Scientist: The target is an antirestriction protein from Pseudomonas aeruginosa, or possibly one domain of it: MQSYTVIPNEEAIDRMVRFMGMQFINFDGNIYSTFRLLSGNAYDGGLWEFREYPNGAVVMVYPSQEMVTCTCHGLMKDVEMTLEALSLVANAFVLRGIQNAAVLHGDDADAERLHDLYHGVRDAVSGLMNFVITDQGISEPTELDLLKPRSPHPESQKFYDMLD

The starting design is an 88-residue minibinder: MLSPEELKESIEKLKKVVKEANEIIKKNNIKQPEGAEIFYLRMIENAKDSKRLKKIAYKMIRYYRDAVKDKEILEEILKKVLKFLNEQ

Backbone model:
């Protein structure tokens, strides 16, 4: 029921640069350490998968179904998540963090792009399509876009709780 | 197409919405990222036409839905954004 395509490894860097521009350097520099902080000892390297959703969102996913206990600060308790779902949380945390840094540094164009990408990832995880991410910005979904099959990630509620 | 004077008036109206929303957020002790208000104020100030202002207003709706979990507080904020959109 998941509605995404896997980006081939040989295309992944170019696709990520089209997605977030030069901010990919900052994303790549933060995604692994952020995921390690969230997952603790359960993450000891391995292969990541790049996924594109119907709304144009792109994520770096650790495609493991291993369950881990992680701290959910918004709920003030521990929750159980797959490493896959936790890696989606890591994408959102990094996007939000580098977006805020771009704002404070005065990189207004990057700040706006990253804002849109963050909300695009949230929509993708929820099976929503409030807008479509393009190489140059965002657009309204076409009728064909809205017909694309999509569904919420099974752990989407935990994803939202972690981002709270 | 708005005249330069009409655009300037619309810019100031949407900036006021951002400031009022931020006051509501502060009053209710809702945590925001540093610079969240500045981000919107900068985008609004640099808007070149009413189409751009509407696009910014929709981004604000998405942000406030994410940042404000209390339904009553969120509705208070969103009413202000929707009022701006209805007046355009």
């Amino acid at each position: 029921m998941q509605s995404y395509t896997v980006i081939p490894n040989e295309e992944a860097i170019d696709r990520m640069v089209r997605f977030m521009g030069m901010q990919f350097i900052n994303f790549d520099g933060n995604i692994y350490s952020t995921f390690r902080l969230l997952s603790g000892n359960a993450y000891d390297g391995g292969l990541w998968e790049f996924r594109e959703y119907p709304n144009g969102a792109v994520v770096m996913v650790y495609p493991s179904q291993e369950m881990v206990t992680c701290t959910c600060h918004g709920l003030m308790k521990d929750v159980e998540m797959t490493l896959e779902a936790l890696s989606l949380v890591a994408n959102a945390f990094v996007l939000r963090g580098i977006q805020n840094a771009a704002v404070l540094h005065g990189d207004d164009a990057d700040a706006e792009r990253l804002h849109d990408l963050y909300h695009g990832v949230r929509d993708a995880v929820s099976g929503l399509m409030n807008f479509v991410i393009t190489d140059q910005g965002i657009s309204e979904p076409t009728e064909l876009d809205l017909l694309k099959p999509r569904s919420p990630h099974p752990e989407s509620q935990k994803f939202y709780d972690m981002l709270d | 197409m708005l005249s330069p004077e009409e655009l300037k008036e619309s810019i100031e109206k949407l900036k006021k919405v951002v400031k009022e929303a931020n006051e509501i957020i502060k009053k209710n002790n809702i945590k925001q990222p540093e610079g969240a208000e500045i981000f919107y104020l900068r985008m609004i100030e640099n808007a070149k036409d009413s189409k751009r202002l509407k696009k910014i207003a929709y981004k604000m709706i998405r942000y406030y839905r994410d940042a404000v979990k209390d339904k009553e507080i969120l509705e208070e904020i969103l009413k202000k954004v929707l009022k701006f959109l209805n007046e355009q």

What does the site look like?

Colleague: On the target, a helical stretch presents nonpolar V103, L104 and A111, acidic D108, E112 and D116, then H115, H119 and R122, with F131 and I138 in loops nearby. The binder meets it mainly through helices 2 and 3. Every structure and binding effect we discuss is computed, and none is measured.

Scientist: The first round is F39I/K69H. In binder helix 2, F39 packs against target V103, A111, E112 and H115. K69, in a loop, touches target D164 and lies near the like charge of R122. What happens?

Colleague: The pair is predicted to impair binding severely, and no reliable pose emerges. Branched isoleucine may cover less surface than the flat ring, though the histidine could also be responsible.

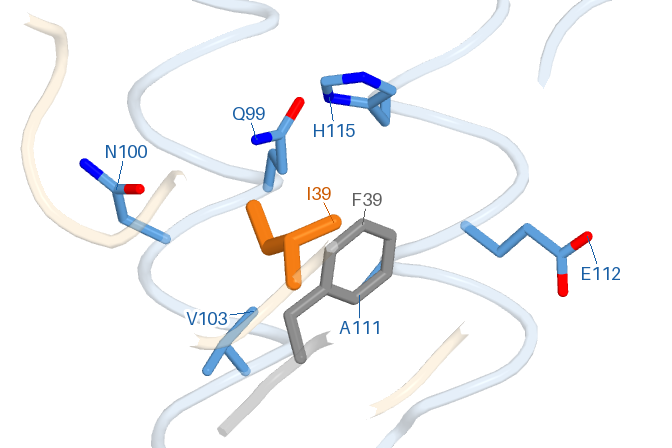
F39I near target V103, A111, E112 and H115, with the old side chain gray, the new one orange and target residues blue. Each close-up shows one of several predicted models, with close polar atoms joined by dashes; some don't hold up in repeat predictions, and the text doesn't count them.

Scientist: What about K59V/R62Y in helix 3? K59 forms salt bridges with target E112 and D116, and R62 lies against target H119 and F131.

Colleague: That is expected to hurt badly, leaving the binder's placement uncertain. Both replacements remove a positive charge, and valine cannot pair with those carboxylates, which is a plausible cause.

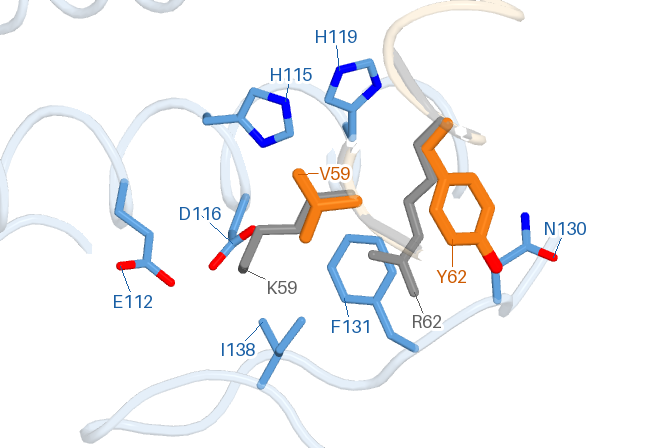
K59V/R62Y overlaid on the earlier design's pose, with target E112, D116, H119 and F131.

Scientist: Next is F39S/Y40G. F39 has its patch around target V103, and its neighbor Y40 hydrogen-bonds to target H115.

Colleague: This underperforms by a wide margin in silico, with no trustworthy complex. Serine offers little nonpolar surface and glycine tends to destabilize helices, so both packing and fold may suffer.

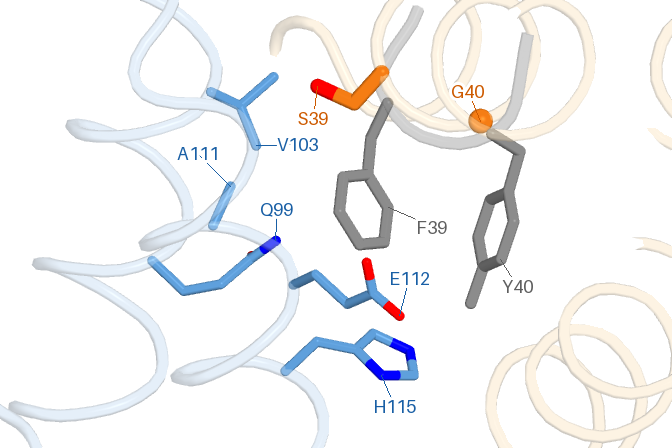
F39S/Y40G overlaid on the earlier design's pose, with target V103, A111, E112 and H115.

Scientist: And E34Y/F39Y? E34, in the loop before helix 2, rests on target L104, while F39 contacts target V103 and A111.

Colleague: It is predicted to be strongly deleterious, and the binder finds no dependable position. The added hydroxyl at 39 might sit poorly against nonpolar groups, but its effect cannot be separated from the new ring at 34.

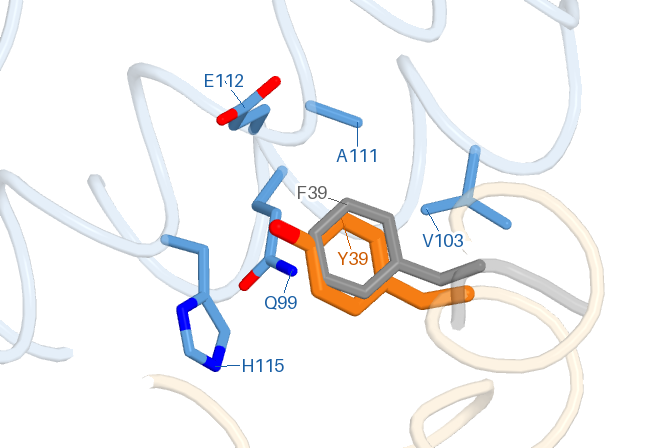
F39Y with target Q99, V103, A111, E112 and H115.

Scientist: How does K59S/D66S fare? K59 pairs with target E112 and D116. Further along helix 3, D66 pairs with target R122 and hydrogen-bonds to Y118.

Colleague: It is expected to hurt greatly, again without a convincing pose. Short, neutral serines cannot make salt bridges, so the likely problem is lost charge pairing at one or both positions.

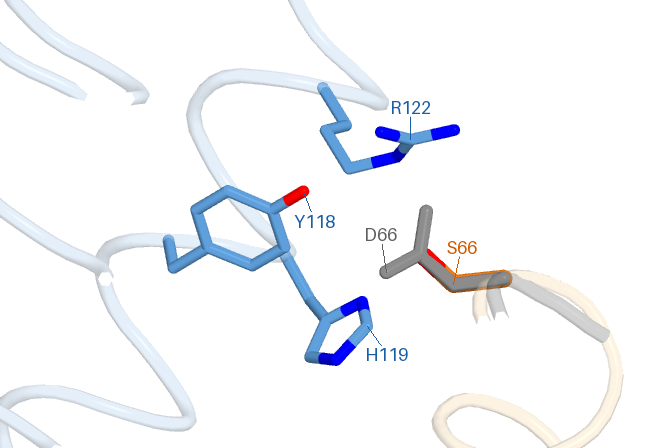
D66S overlaid on the earlier design's pose, with target Y118, H119 and R122.

Scientist: Take F39W/R42H. Beside F39's contact with target V103, binder R42 hydrogen-bonds to that valine's backbone and forms a salt bridge with target D108.

Colleague: The replacements are predicted to impair binding sharply, and the arrangement is unresolved. Histidine is shorter than arginine and mostly neutral, so it probably serves D108 poorly. Tryptophan's share is unclear.

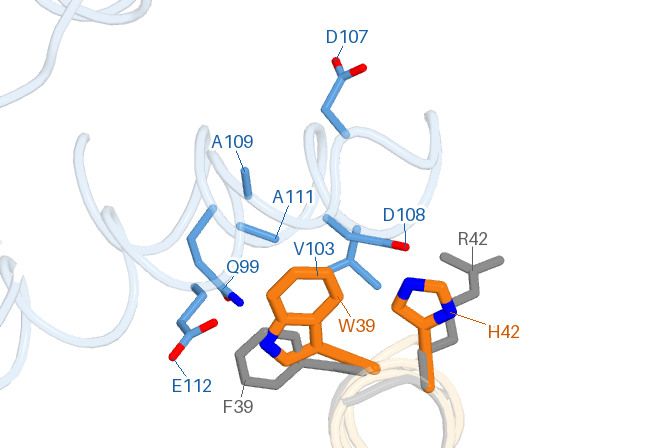
F39W/R42H overlaid on the earlier design's pose, with target V103, D108, A111 and E112.

Scientist: Now Y63H/A67E, in helix 3. Y63 only grazes target H115 and H119, and A67 has no lasting contact.

Colleague: This is predicted to improve binding greatly and becomes the current lead. H63 still only grazes those histidines, but E67 forms a salt bridge with target R96. Binder P33 also gains contact with R96, and binder Y58 with target F131 and P141, while D66 loses target Y118. The new charge pair or a better overall seating could explain it, and neither replacement can be credited alone.

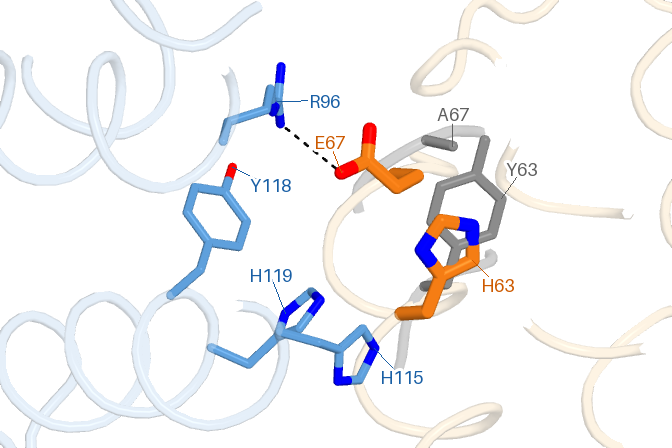
Y63H/A67E with target R96, H115, Y118 and H119.

Scientist: On that lead, what does E34D/R42Q do? E34 leans on target L104, and R42 engages target D108 and the V103 backbone.

Colleague: It falls far short, underperforming the lead in silico. D34 just brushes target N100, and Q42 scarcely reaches target V103 or D108. The pose shifts: E67 pairs with target R122, and Y58 leaves target F131 and P141. Shorter side chains and the lost positive charge probably loosen an anchor.

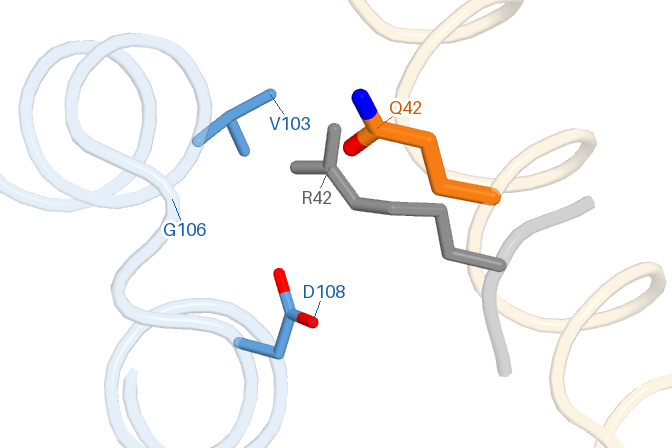
R42Q with target V103, G106 and D108.

Scientist: Then E34G/K55R? E34 again starts against target L104, and K55, in helix 3, lightly touches target Q136 and I138.

Colleague: That is expected to hurt, clearly though less drastically. G34 only skims target N100, and R55 only skims target I138. Binder R62 gains a hydrogen bond to the target's D116 backbone, but E67 loses its bridge to R96. As with aspartate, the L104 contact disappears, suggesting that glutamate's length is useful at 34.

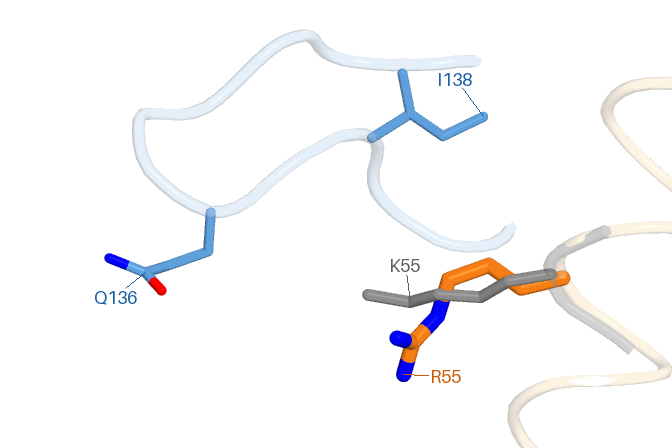
K55R with target Q136 and I138.

Scientist: Consider I61F/L82F. Neither I61 in helix 3 nor L82 in helix 4 touches the target consistently.

Colleague: The combination is predicted to be beneficial, and it becomes the current lead, retaining H63 and E67. F61 packs against target F131, while F82 makes no regular target contact in this model. Burying one aromatic ring against another is the likeliest reason, although F82 could contribute indirectly.

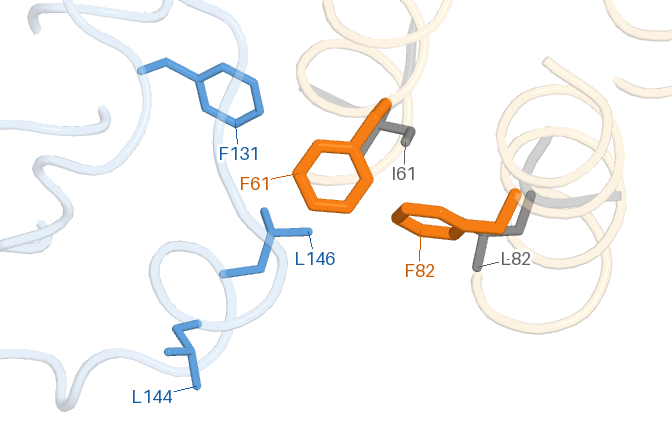
I61F/L82F with target F131, L144 and L146.

Scientist: What follows from K54R/F61Q? In the current lead, K54 of helix 3 forms a salt bridge with target E140, and F61 sits on target F131.

Colleague: Those replacements are predicted to impair binding heavily. Neither new side chain holds a target contact, even though arginine keeps the charge. Binder E34 also loses target L104, and Y58 loses target P141. Polar glutamine is presumably a poor substitute for the ring, with R54 perhaps adding to the loss.

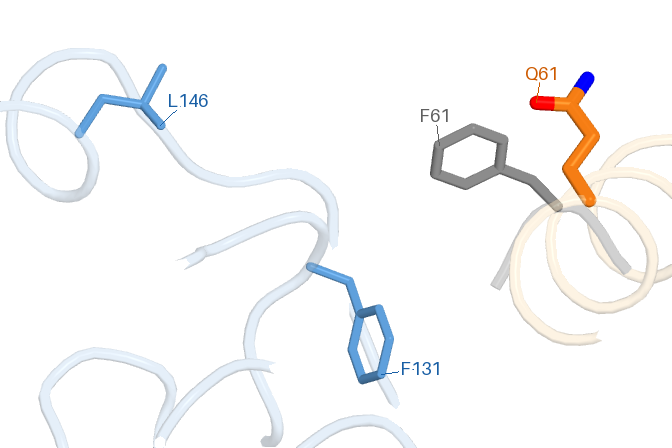
F61Q with target F131 and L146.

Scientist: And F61K/E67Y? F61 contacts target F131, while E67 in this lead is only marginally touching target R96.

Colleague: This variant underperforms substantially in silico. Y67 packs on R96 and D66 regains target Y118, but K61 has no stable partner and Y58 comes away from target F131 and P141. Both polar replacements at 61 lose F131, suggesting that this loop favors a hydrophobic partner.

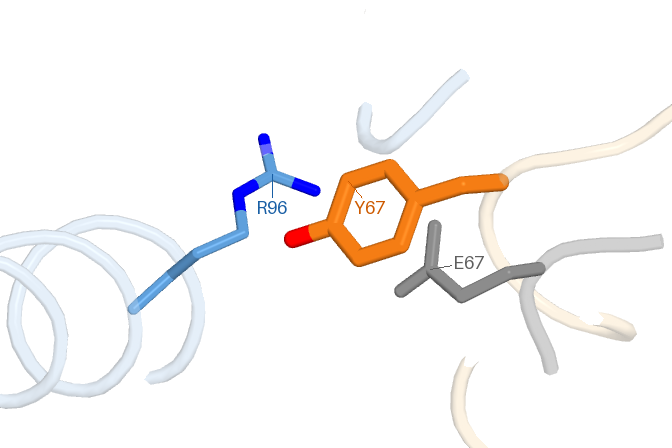
E67Y with target R96.

Scientist: Another round brings Y40D/R52Y. Y40 hydrogen-bonds to target H115, and R52 in helix 3 has a salt bridge with target E112.

Colleague: The pair is expected to hurt severely, and no credible pose remains. It removes a positive charge and adds a negative one near an acidic surface. That may explain the result, but either replacement could dominate.

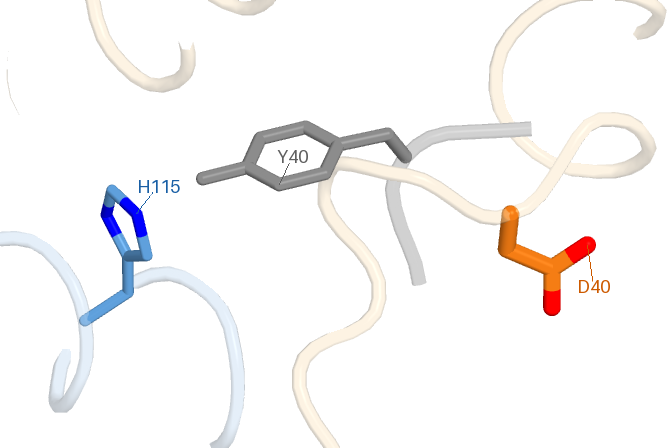
Y40D overlaid on the earlier design's pose, with target H115.

Scientist: What of F39W/Y58R? F39 covers target V103, A111, E112 and H115, and Y58 in helix 3 lies on target F131, E140 and P141.

Colleague: It is predicted to be highly deleterious. W39 keeps the same partners, so tryptophan can apparently be accommodated. R58 still touches F131 and forms a salt bridge with E140, but gives up P141. Binder M43 loses target E112, and R62 loses target I138. An exposed charge pair may be a poor trade for aromatic packing, though W39 could also disturb its neighbors.

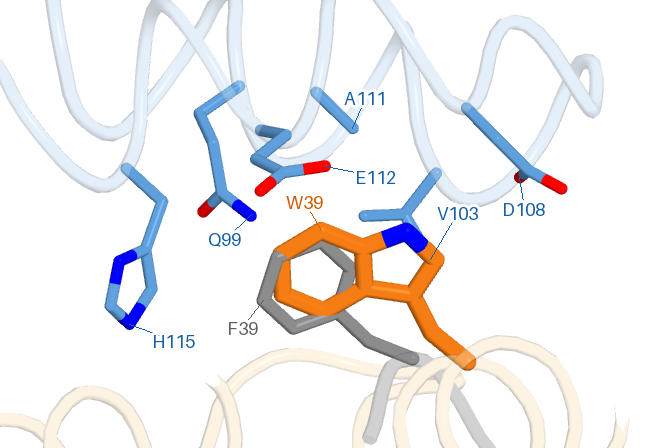
F39W with target V103, D108, A111, E112 and H115.

Scientist: How about M43I/K55L? M43 in helix 2 rests against target E112, and K55 now hydrogen-bonds to the backbone of target Q136.

Colleague: That is predicted to be roughly neutral, so the lead stays. I43 makes only glancing contact with target D108 and E112, and L55 packs against target E140. Either the original contacts matter little or the gains and losses cancel.

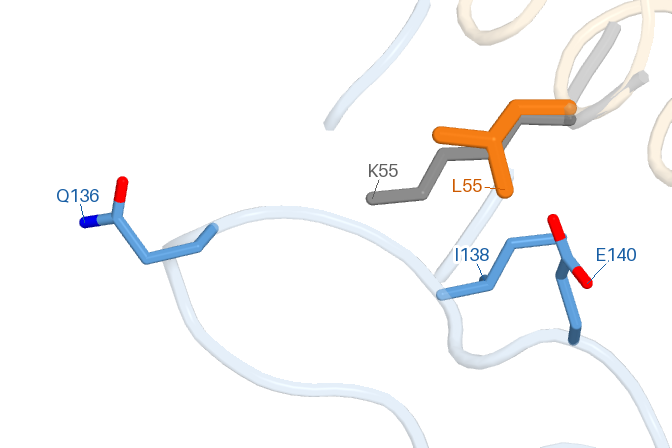
K55L with target Q136, I138 and E140.

Scientist: Then there is Y40E/K55N/E67L. Y40 bonds to target H115, K55 bonds to the target's Q136 backbone, and E67 grazes target R96.

Colleague: Together they are expected to help clearly, and all are carried into the current lead. N55 hydrogen-bonds to the backbone of target I138, while E40 and L67 have no persistent target contact. Binder F39 and K59 leave target H115 and pack on D108 and D116 respectively, and P33 meets target N100. Asparagine's short amide may suit the loop backbone, but nothing isolates it. The result also suggests that the Y40 hydrogen bond and the charge at 67 are dispensable, and that acid at 40 can be tolerated, casting more suspicion on R52Y.

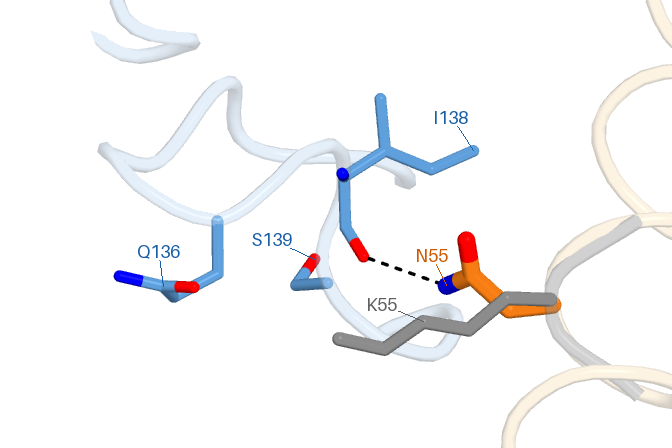
K55N with target Q136, I138 and S139.

Scientist: What about F61W/R65H? F61 now packs among target F131, L146 and L147. One helical turn away, R65 pairs with target D123 and lies against L128 and L147.

Colleague: This is predicted to impair binding drastically, with no reliable placement. Tryptophan may be too bulky there, or histidine may lack the reach and charge that let arginine serve both the aspartate and the leucines.

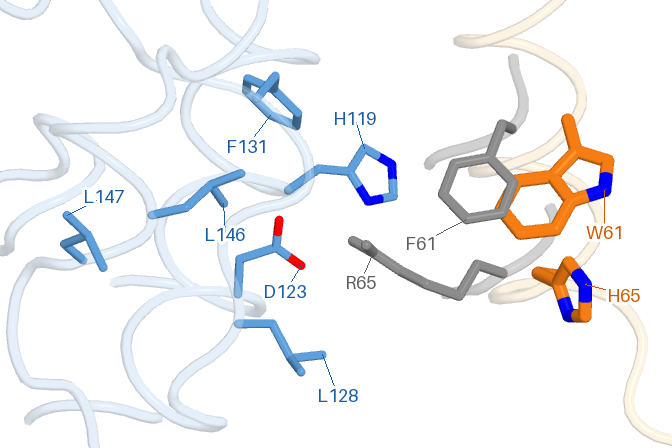
F61W/R65H with target H119, D123, L128, F131, L146 and L147.

Scientist: Which design comes out best overall?

Colleague: The one carrying Y40E/K55N/I61F/Y63H/A67L/L82F relative to the start. It far outperforms the starting design in silico, with a confidently predicted interface.

Its sequence is: MLSPEELKESIEKLKKVVKEANEIIKKNNIKQPEGAEIFELRMIENAKDSKRLKNIAYKMFRHYRDLVKDKEILEEILKKVFKFLNEQ

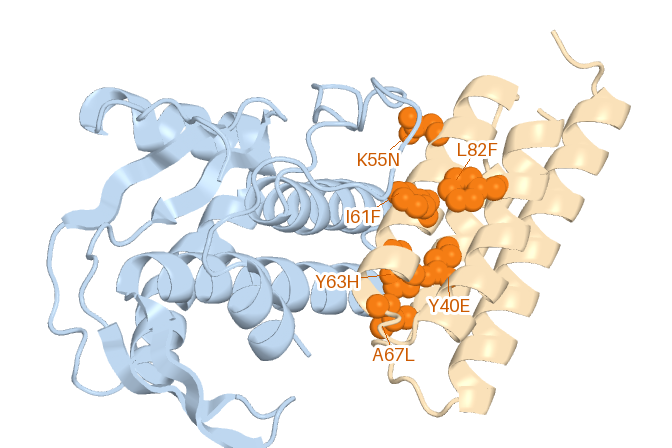
The whole final complex, with the target pale blue, the binder pale orange and side chains that differ from the start as orange spheres.

Scientist: So what does this target want from a binder?

Colleague: The predictions favor hydrophobic packing flanked by matched charges, although grouped replacements make each position's role an inference. Binder F39 covers target V103 and A111. Aromatic Y58 and F61 meet the target loops around F131, P141, L146 and L147, and F82 also reaches L146 in the final model.

Long, positive side chains suit the target's acids: binder R42 faces D108, R52 faces E112, K59 spans E112 and D116, and R62 and R65 meet D123, while K69 pairs with D164. Binder D66 supplies the opposite charge for target R122, E34 has the length to reach target L104, and N55 bonds to the target's I138 backbone. Positions 40, 43, 55 and 67 look more adaptable.

The predictions argue against swapping phenylalanine at 39 or 61, even for another aromatic, putting polar or charged residues in place of the rings at 58 and 61, shortening 34, or neutralizing the positive side chains that face the target's acidic helix.